The target is a DUF2642 domain-containing protein from Cyanobacteriota. Its binding site combines hydrophobic strand surfaces, a charged helical patch and a C-terminal stretch of mixed nonpolar and charged residues. The binder is a 119-residue nanobody (VHH). All structures and binding outcomes are computed, and none has been tested by experiment.

Target sequence: MSAAQESARHPQLLDRLRHELGPEAQLVSVRQADSQRLRGVAVCAGRILSFVLEAEQNRLRTQPLFEVLEHRRLR

Starting nanobody: QVQLVESGGGLVQAGGSLRLSCAASGSIGRILGVGWYRQAPGKQRELVATIDFDGDTGYADSVKGRFTISRDNAKNTVYLQMNSLKPEDTAVYYCRHFDLYGRKVTAYWGQGTQVTVSS

Backbone model:
């Protein structure tokens, strides 16, 4: 499933994620972890992040998969 | 399940070069990113270089300009080219994968390969 397809399935989550990380954020994967939590992966500005949305607290938490390094966009 | 095997370590003189490999086998999911870490005796493990699924790379300041991470998707192998090696680079080097299996992220470590740089 493409990031565009995953993002389209979760417009409110995407909106929250873009508010937190910036307008370039895209959803890569979203799953229901349990009755209270959505989990997944997002990308933004060359970083890969995991996230948790806690439904009761309406709280979005994100964490880079790798420790922060100086990022280069050259390929 | 994924198995990661590092290779290419060894003893090298300062100023020399080594190329490390991290070969993945088994039930390989969608690889989100691969990182090389190192751990010297008595020190904490540190992240050295990363490559993500889009090919974007990152490097620790201590290795920038000397180390290059790359990948060969056909072989499911990620490389760390280490040039201009210094005694401070002496460590066990580990690769780590973050793989997407279905919609769940799973992390794996390799067993490590020793790099020793003599003066």
């Amino acid at each position: 499933m493409s990031a565009a397809q995953e993002s389209a399935r979760h417009p409110q989550l995407l909106d929250r994620l873009r508010h937190e990380l910036g307008p370039e954020a895209q959803l890569v994967s979203v799953r229901q972890a349990d009755s209270q939590r959505l989990r997944g992966v997002a990308v933004c500005a060359g970083r890969i992040l995991s996230f948790v949305l806690e439904a009761e607290q309406n709280r979005l938490r994100t964490q880079p998969l790798f420790e922060v390094l100086e990022h280069r966009r050259l390929r | 399940q994924v198995q990661l095997v590092e290779s290419g370590g060894g003893l090298v003189q300062a100023g020399g070069s080594l190329r490390l490999s991290c070969a993945a086998s088994g039930s390989i999911g969608r690889i989100l990113g691969v990182g090389w870490y190192r751990q010297a005796p008595g020190k904490q493990r540190e992240l050295v270089a990363t490559i993500d699924f889009d090919g974007d790379t990152g490097y620790a300041d201590s290795v920038k300009g000397r180390f290059t991470i790359s990948r060969d998707n056909a072989k499911n192998t990620v490389y760390l080219q280490m040039n201009s090696l210094k005694p401070e680079d002496t460590a066990v080097y580990y690769c780590r994968h973050f793989d997407l299996y279905g919609r769940k992220v799973t992390a794996y470590w390799g067993q490590g390969t020793q790099v020793t740089v003599s003066s």

Numbering runs sequentially along each chain, without an antibody scheme, and all mutations are in the nanobody. Initially, binder L47, T50 and F98 surround target F66, and binder Y37 hydrogen-bonds to target E67. Binder L32, F53 and V105 cover the patch formed by target V28, V41 and V43, while binder R103 forms a salt bridge with target E6. Each round mutates the best design so far, called the baseline.

## Round 1: D52L + Y59W + F98Y

The D52L + Y59W + F98Y variant is set against the starting design, and its predicted binding is superior. In CDR2, D52 contacts only target I48, whereas leucine also reaches G46, R47 and F66, plausibly suiting this largely nonpolar surface better than a carboxylate. Y59 grazes the target, but W59 lies along target E70, H71 and R72 and makes a main-chain hydrogen bond with E70. In CDR3, Y98 retains the packing against target L65 and F66 and adds a hydrogen bond to the L65 backbone. All three mutations enter the baseline, with their separate contributions unresolved.

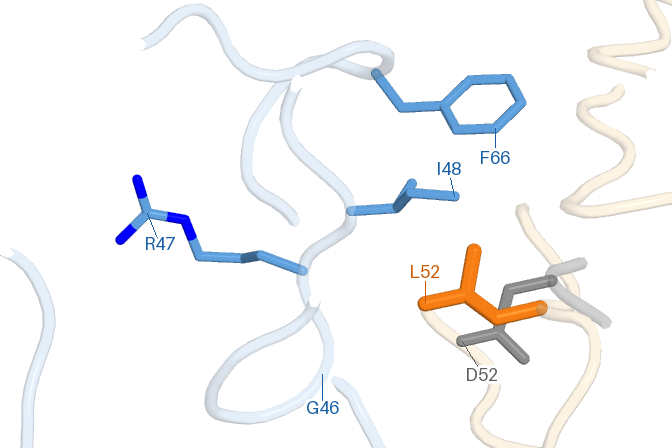
D52L is shown with the old side chain in gray, the new one in orange, and target G46, R47, I48 and F66 in blue. Here and below, any dashes link polar atoms that lie close in one sampled model; the description keeps to bonds found in a majority of the models.

## Round 2: V34P + G55V

Variant V34P + G55V shows a large predicted loss in affinity. V34 lies marginally against target F66, and G55 against target L74 and R75. The variant cannot be placed reliably on the target. Proline or the loss of glycine may strain the binder's backbone, and neither change is kept.

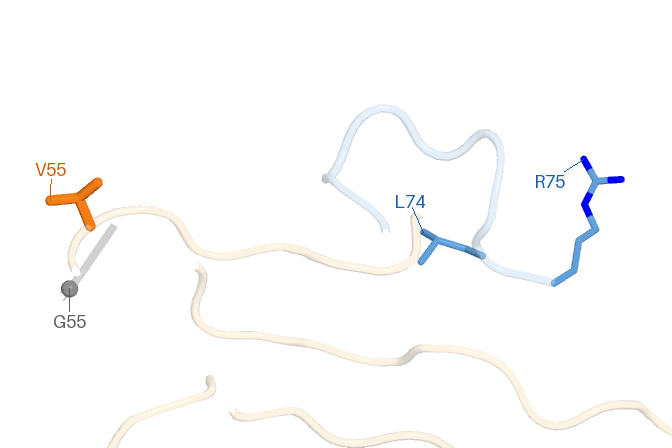
G55V is shown beside target L74 and R75.

## Round 3: D56Q + G58K + R96Y

D56Q + G58K + R96Y is predicted to be strongly unfavorable for binding. In the baseline, D56 rests against target R73, G58 skims target L69 to H71, and R96 grazes target F66. No dependable complex emerges. Removing an acid and adding a lysine near the target's arginine-rich tail may be costly. The baseline stands.

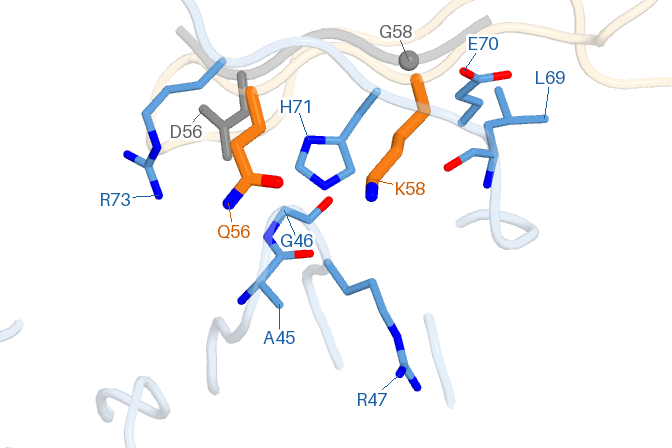
D56Q and G58K are overlaid on the baseline pose near target G46, L69, E70, H71 and R73.

## Round 4: G58I + K104E

With G58I + K104E, modeled target engagement is greatly reduced. Neither original residue makes much contact: G58 lies near target L69 to H71, and K104 near target R31. The variant's placement is uncertain, although isoleucine may need room that position 58 lacks. Both mutations are dropped.

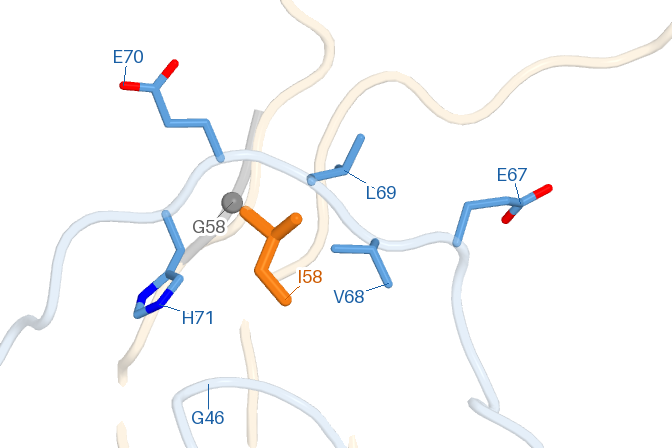
G58I is overlaid on the baseline pose near target L69, E70 and H71.

## Round 5: D56R + R103S

Set against the baseline, D56R + R103S is far inferior in predicted binding. R103 pairs with target E6, hydrogen-bonds with S29 and V30, and lies against R31, despite the nearby positive charge of target R9. Serine retains only glancing contact. R56 still meets target R73 but now brings a like charge, and the bond from binder Y37 to target E67 disappears. Either mutation could contribute, and neither is retained.

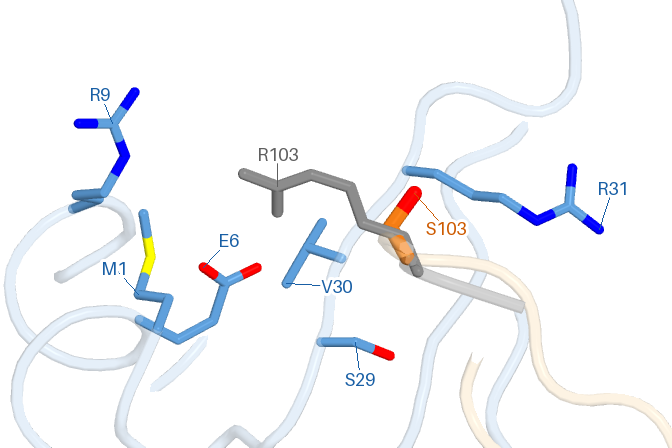
R103S is shown with target E6, R9, S29, V30 and R31.

## Round 6: L32I + L52K + F53L

Variant L32I + L52K + F53L shows a large computed loss in affinity. L32 packs against target I48, which I32 only brushes here. K52 gains a hydrogen bond to the target G46 backbone but gives up leucine's contacts with target R47 and F66. L53 loses the aromatic ring's hold on target V28 and V43. Reduced hydrophobic coverage is a likely cause, and the baseline is unchanged.

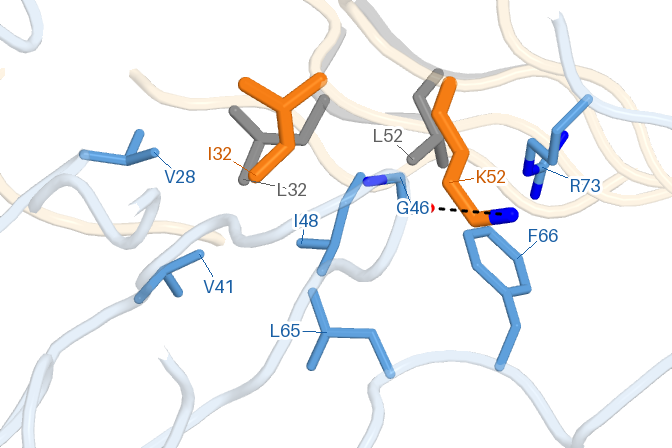
L52K and L32I are shown with target V41, G46, I48 and F66.

## Round 7: T50I + T57R

T50I + T57R is predicted to be unfavorable for binding. T50 originally contacts target F66, while T57 pairs backbone to backbone with target R72. The variant adopts a different pose, with I50 against target V28 and R57 just reaching it. The larger side chains may fit the original arrangement poorly, and the pair is discarded.

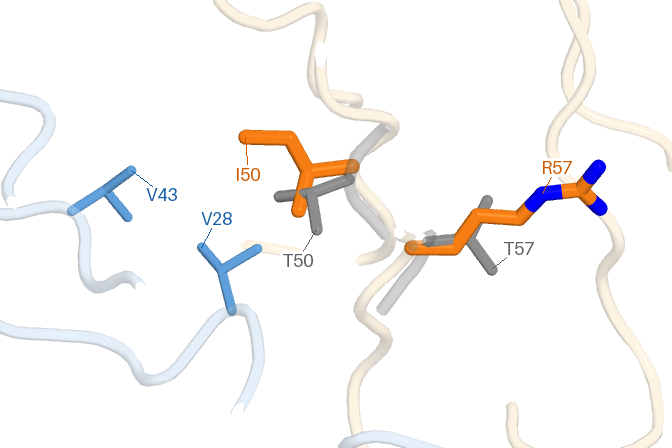
T57R and T50I are shown near target V28 and V43, with the baseline binder overlaid on the new pose.

## Round 8: G33S + G58N

With G33S + G58N, predicted engagement falls sharply. G33 sits at the edge of target F66, and G58 beside target L69 to H71. No reliable pose is available to explain the loss, but these positions may need glycine's small size or backbone freedom. Both glycines stay.

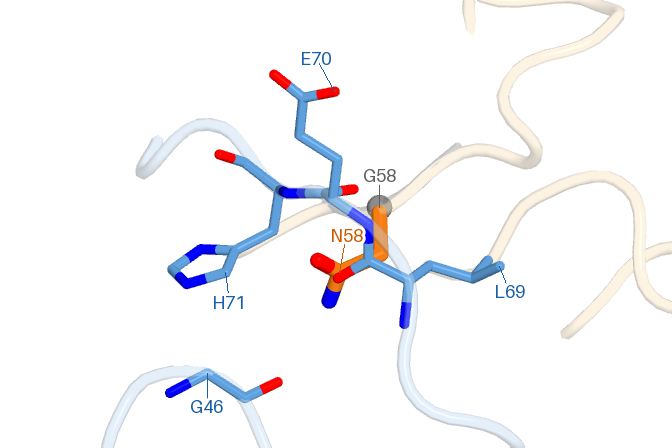
G58N is overlaid on the baseline pose beside target L69, E70 and H71.

## Round 9: F53L + R103F

The F53L + R103F variant is far inferior to the baseline in modeled binding. It removes both the ring covering target V28 and V43 and the charge paired with target E6. These losses plausibly matter, although the new contacts cannot be assigned with confidence. The baseline is retained.

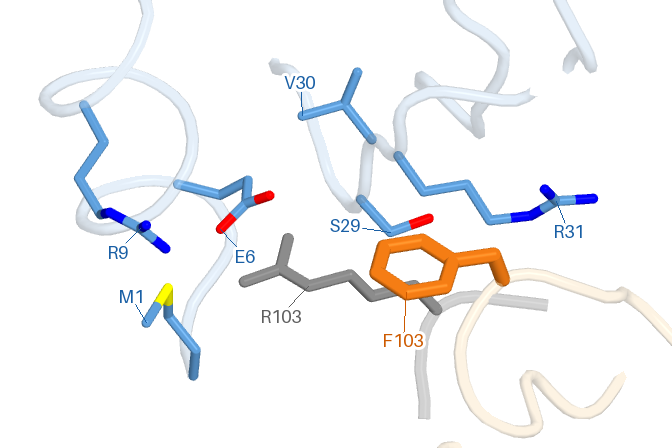
R103F is shown with target E6, R9, S29, V30 and R31.

## Round 10: L52P + D54T

Variant L52P + D54T shows a predicted gain in affinity. Proline keeps contact with target I48 but relinquishes G46, R47 and F66. Position 54 remains peripheral, with aspartate grazing target L74 and threonine grazing target V43, G46 and R75. The contacts do not explain the gain, which might reflect loop shape or removal of a charge. This variant becomes the baseline.

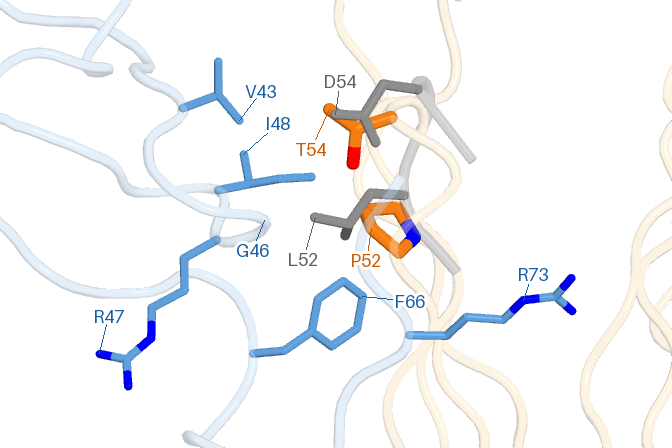
L52P and D54T are shown with target V43, G46, R47, I48 and F66.

## Round 11: L32I + P52L

L32I + P52L is predicted to be favorable for binding. L32 contacts target V41 in this baseline, and isoleucine spans both V41 and I48. Restoring L52 recovers target G46, R47 and F66, although binder F53 loses contact with target I48. Broader nonpolar packing probably helps. Both mutations are carried forward, and the result suggests that L32I alone does not account for the loss in round 6.

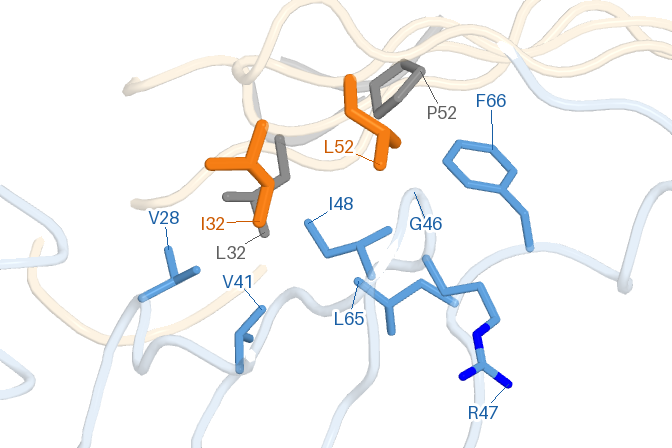
P52L and L32I are shown with target V41, G46, R47, I48 and F66.

## Round 12: T57S + R96W

With T57S + R96W, computed engagement is greatly reduced. The T57 backbone now pairs with target R73 rather than R72, and R96 lightly touches target F66. The variant has no trustworthy pose. Serine could make the same backbone bond, so its weaker strand preference or the bulk of tryptophan may be responsible. Neither is adopted.

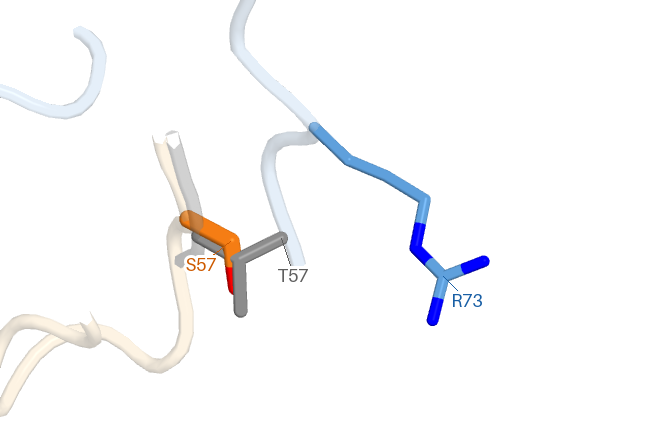
T57S is overlaid on the baseline pose beside target R73.

## Round 13: T50F + L52Y

Compared with the baseline, T50F + L52Y is far inferior in predicted binding. Both positions leave target F66 as the pose shifts: F50 meets target V68, while Y52 contacts target V43 and L74 and hydrogen-bonds to the G46 backbone. Binder Y37 loses target F66 and E67, and binder R103 approaches the like-charged target R31. New contacts from binder R30 and F53 apparently do not compensate. Together the rings seem too bulky for this site, and they are not kept.

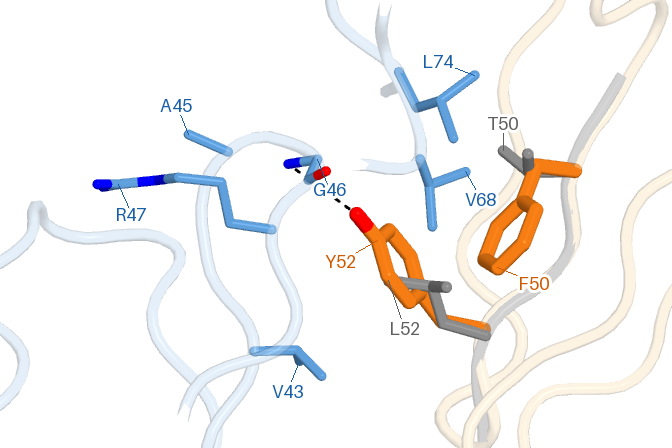
L52Y and T50F are shown near target V43, G46, V68 and L74, with the baseline binder overlaid on the new pose.

## Round 14: G35S + D56M + R96E

Variant G35S + D56M + R96E shows a large predicted loss in affinity. D56 now contacts target G46 and L74 and hydrogen-bonds to the R75 backbone, a polar role that methionine is unlikely to fill. G35 and R96 both border target F66. Without a credible pose the cause remains open, and the baseline stands.

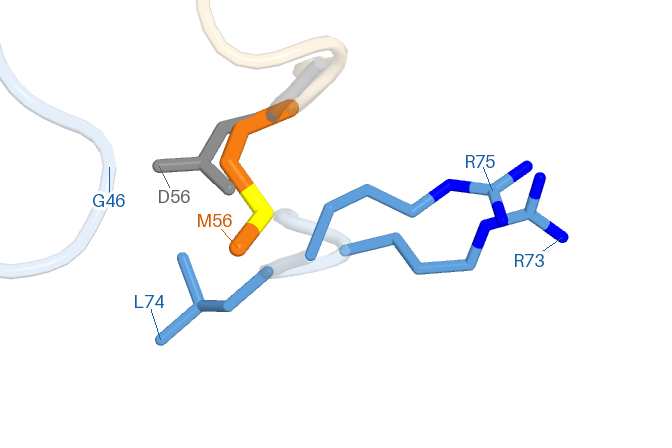
D56M is overlaid on the baseline pose near target G46, R73, L74 and R75.

## Round 15: G33S + V105N

G33S + V105N is expected to be strongly unfavorable for binding. Asparagine puts a polar amide where valine meets the nonpolar target V41, and serine adds a side chain near target F66. Either could disturb packing, but the modeled complex is too uncertain to tell. Both are discarded.

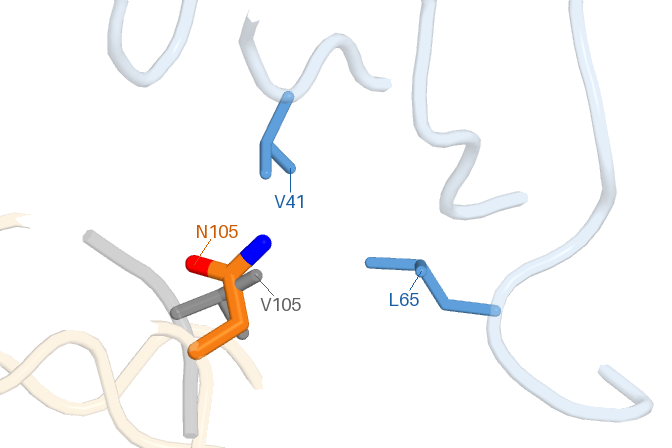
V105N is shown with target V41 and L65.

## Round 16: W59F + Y98E

With W59F + Y98E, modeled engagement drops far below the baseline. W59 now lies across target H71, R72 and R73 and shares a backbone hydrogen bond with H71. Y98 covers target L65 and F66. No reliable placement is found, perhaps because phenylalanine offers less surface and glutamate brings charge to a hydrophobic patch. W59 and Y98 remain.

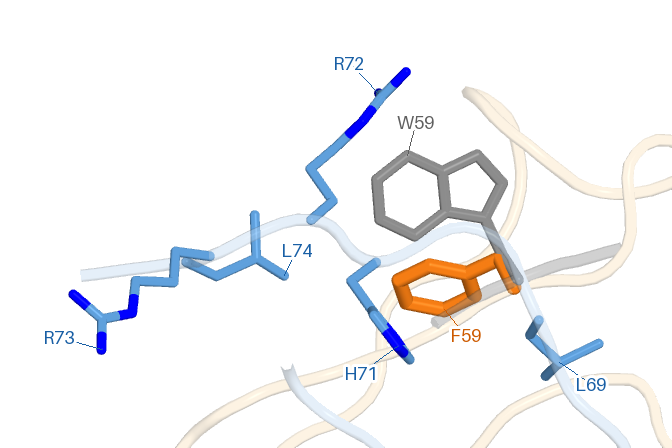
W59F is shown with target H71, R72 and R73.

## Round 17: R30L + I32L

The R30L + I32L variant is far inferior to the baseline in computed binding. L30 loses arginine's hydrogen bond to the target M1 backbone and finds no stable partner, while L32 preserves contact with target V41 and I48. Binder F53 regains target I48, but binder D56, T57 and W59 lose their hydrogen bonds to the target tail. This indirect loosening may explain the loss, and the variant is dropped.

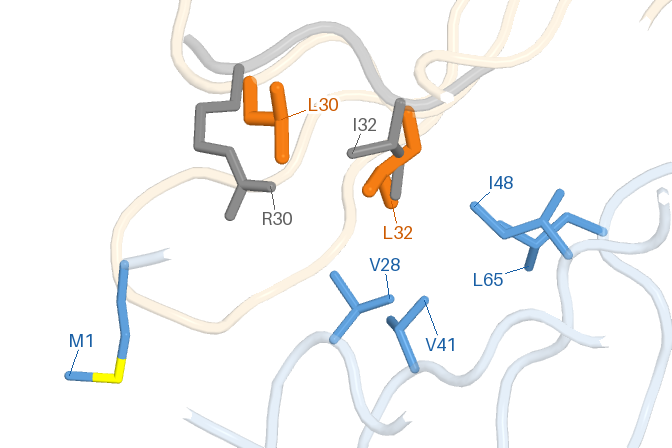
I32L and R30L are shown with target M1, V41 and I48.

## Round 18: R96K + Y98T

Variant R96K + Y98T shows a large predicted loss in affinity. Lysine conserves the charge at a position with little target contact, whereas threonine removes the phenol that covers target L65 and F66 and reaches the L65 backbone. That loss is a plausible cause, but it is not isolated and the pose is unresolved. The baseline is kept.

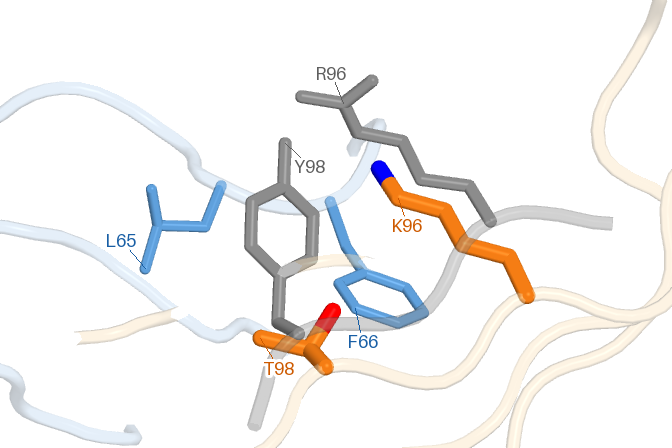
Y98T and R96K are shown with target L65 and F66.

## Final design and target preferences

The best design comes from round 11 and carries L32I + D52L + D54T + Y59W + F98Y. Its predicted binding is far better than that of the starting nanobody, and its interface is modeled with confidence.

Final nanobody: QVQLVESGGGLVQAGGSLRLSCAASGSIGRIIGVGWYRQAPGKQRELVATILFTGDTGWADSVKGRFTISRDNAKNTVYLQMNSLKPEDTAVYYCRHYDLYGRKVTAYWGQGTQVTVSS

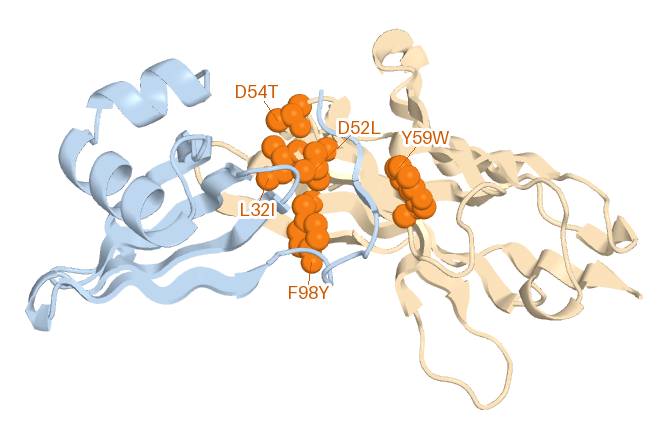
The final complex is shown with the target in pale blue, the binder in pale orange, and side chains that differ from the start as orange spheres.

The predictions favor close, mostly nonpolar packing around target F66, supplied by binder Y37, L47, T50, L52 and Y98, with the tyrosines also hydrogen-bonding to target E67 and L65. On the target strands, they favor aliphatic side chains at binder 32 and 105 and an aromatic ring at 53. The target tail is held by polar D56, backbone pairing through T57 and W59, and the broad W59 ring. Binder R103 provides a long cation for target E6, and binder R30 reaches the target's N-terminal backbone.

The predictions disfavor variants that replace binder glycines 33, 35, 55 or 58, alter R96, put aromatic rings at both 50 and 52, or introduce charge or polarity into the hydrophobic contacts. Because every round combines mutations, these preferences are firmer for the combinations than for any single residue.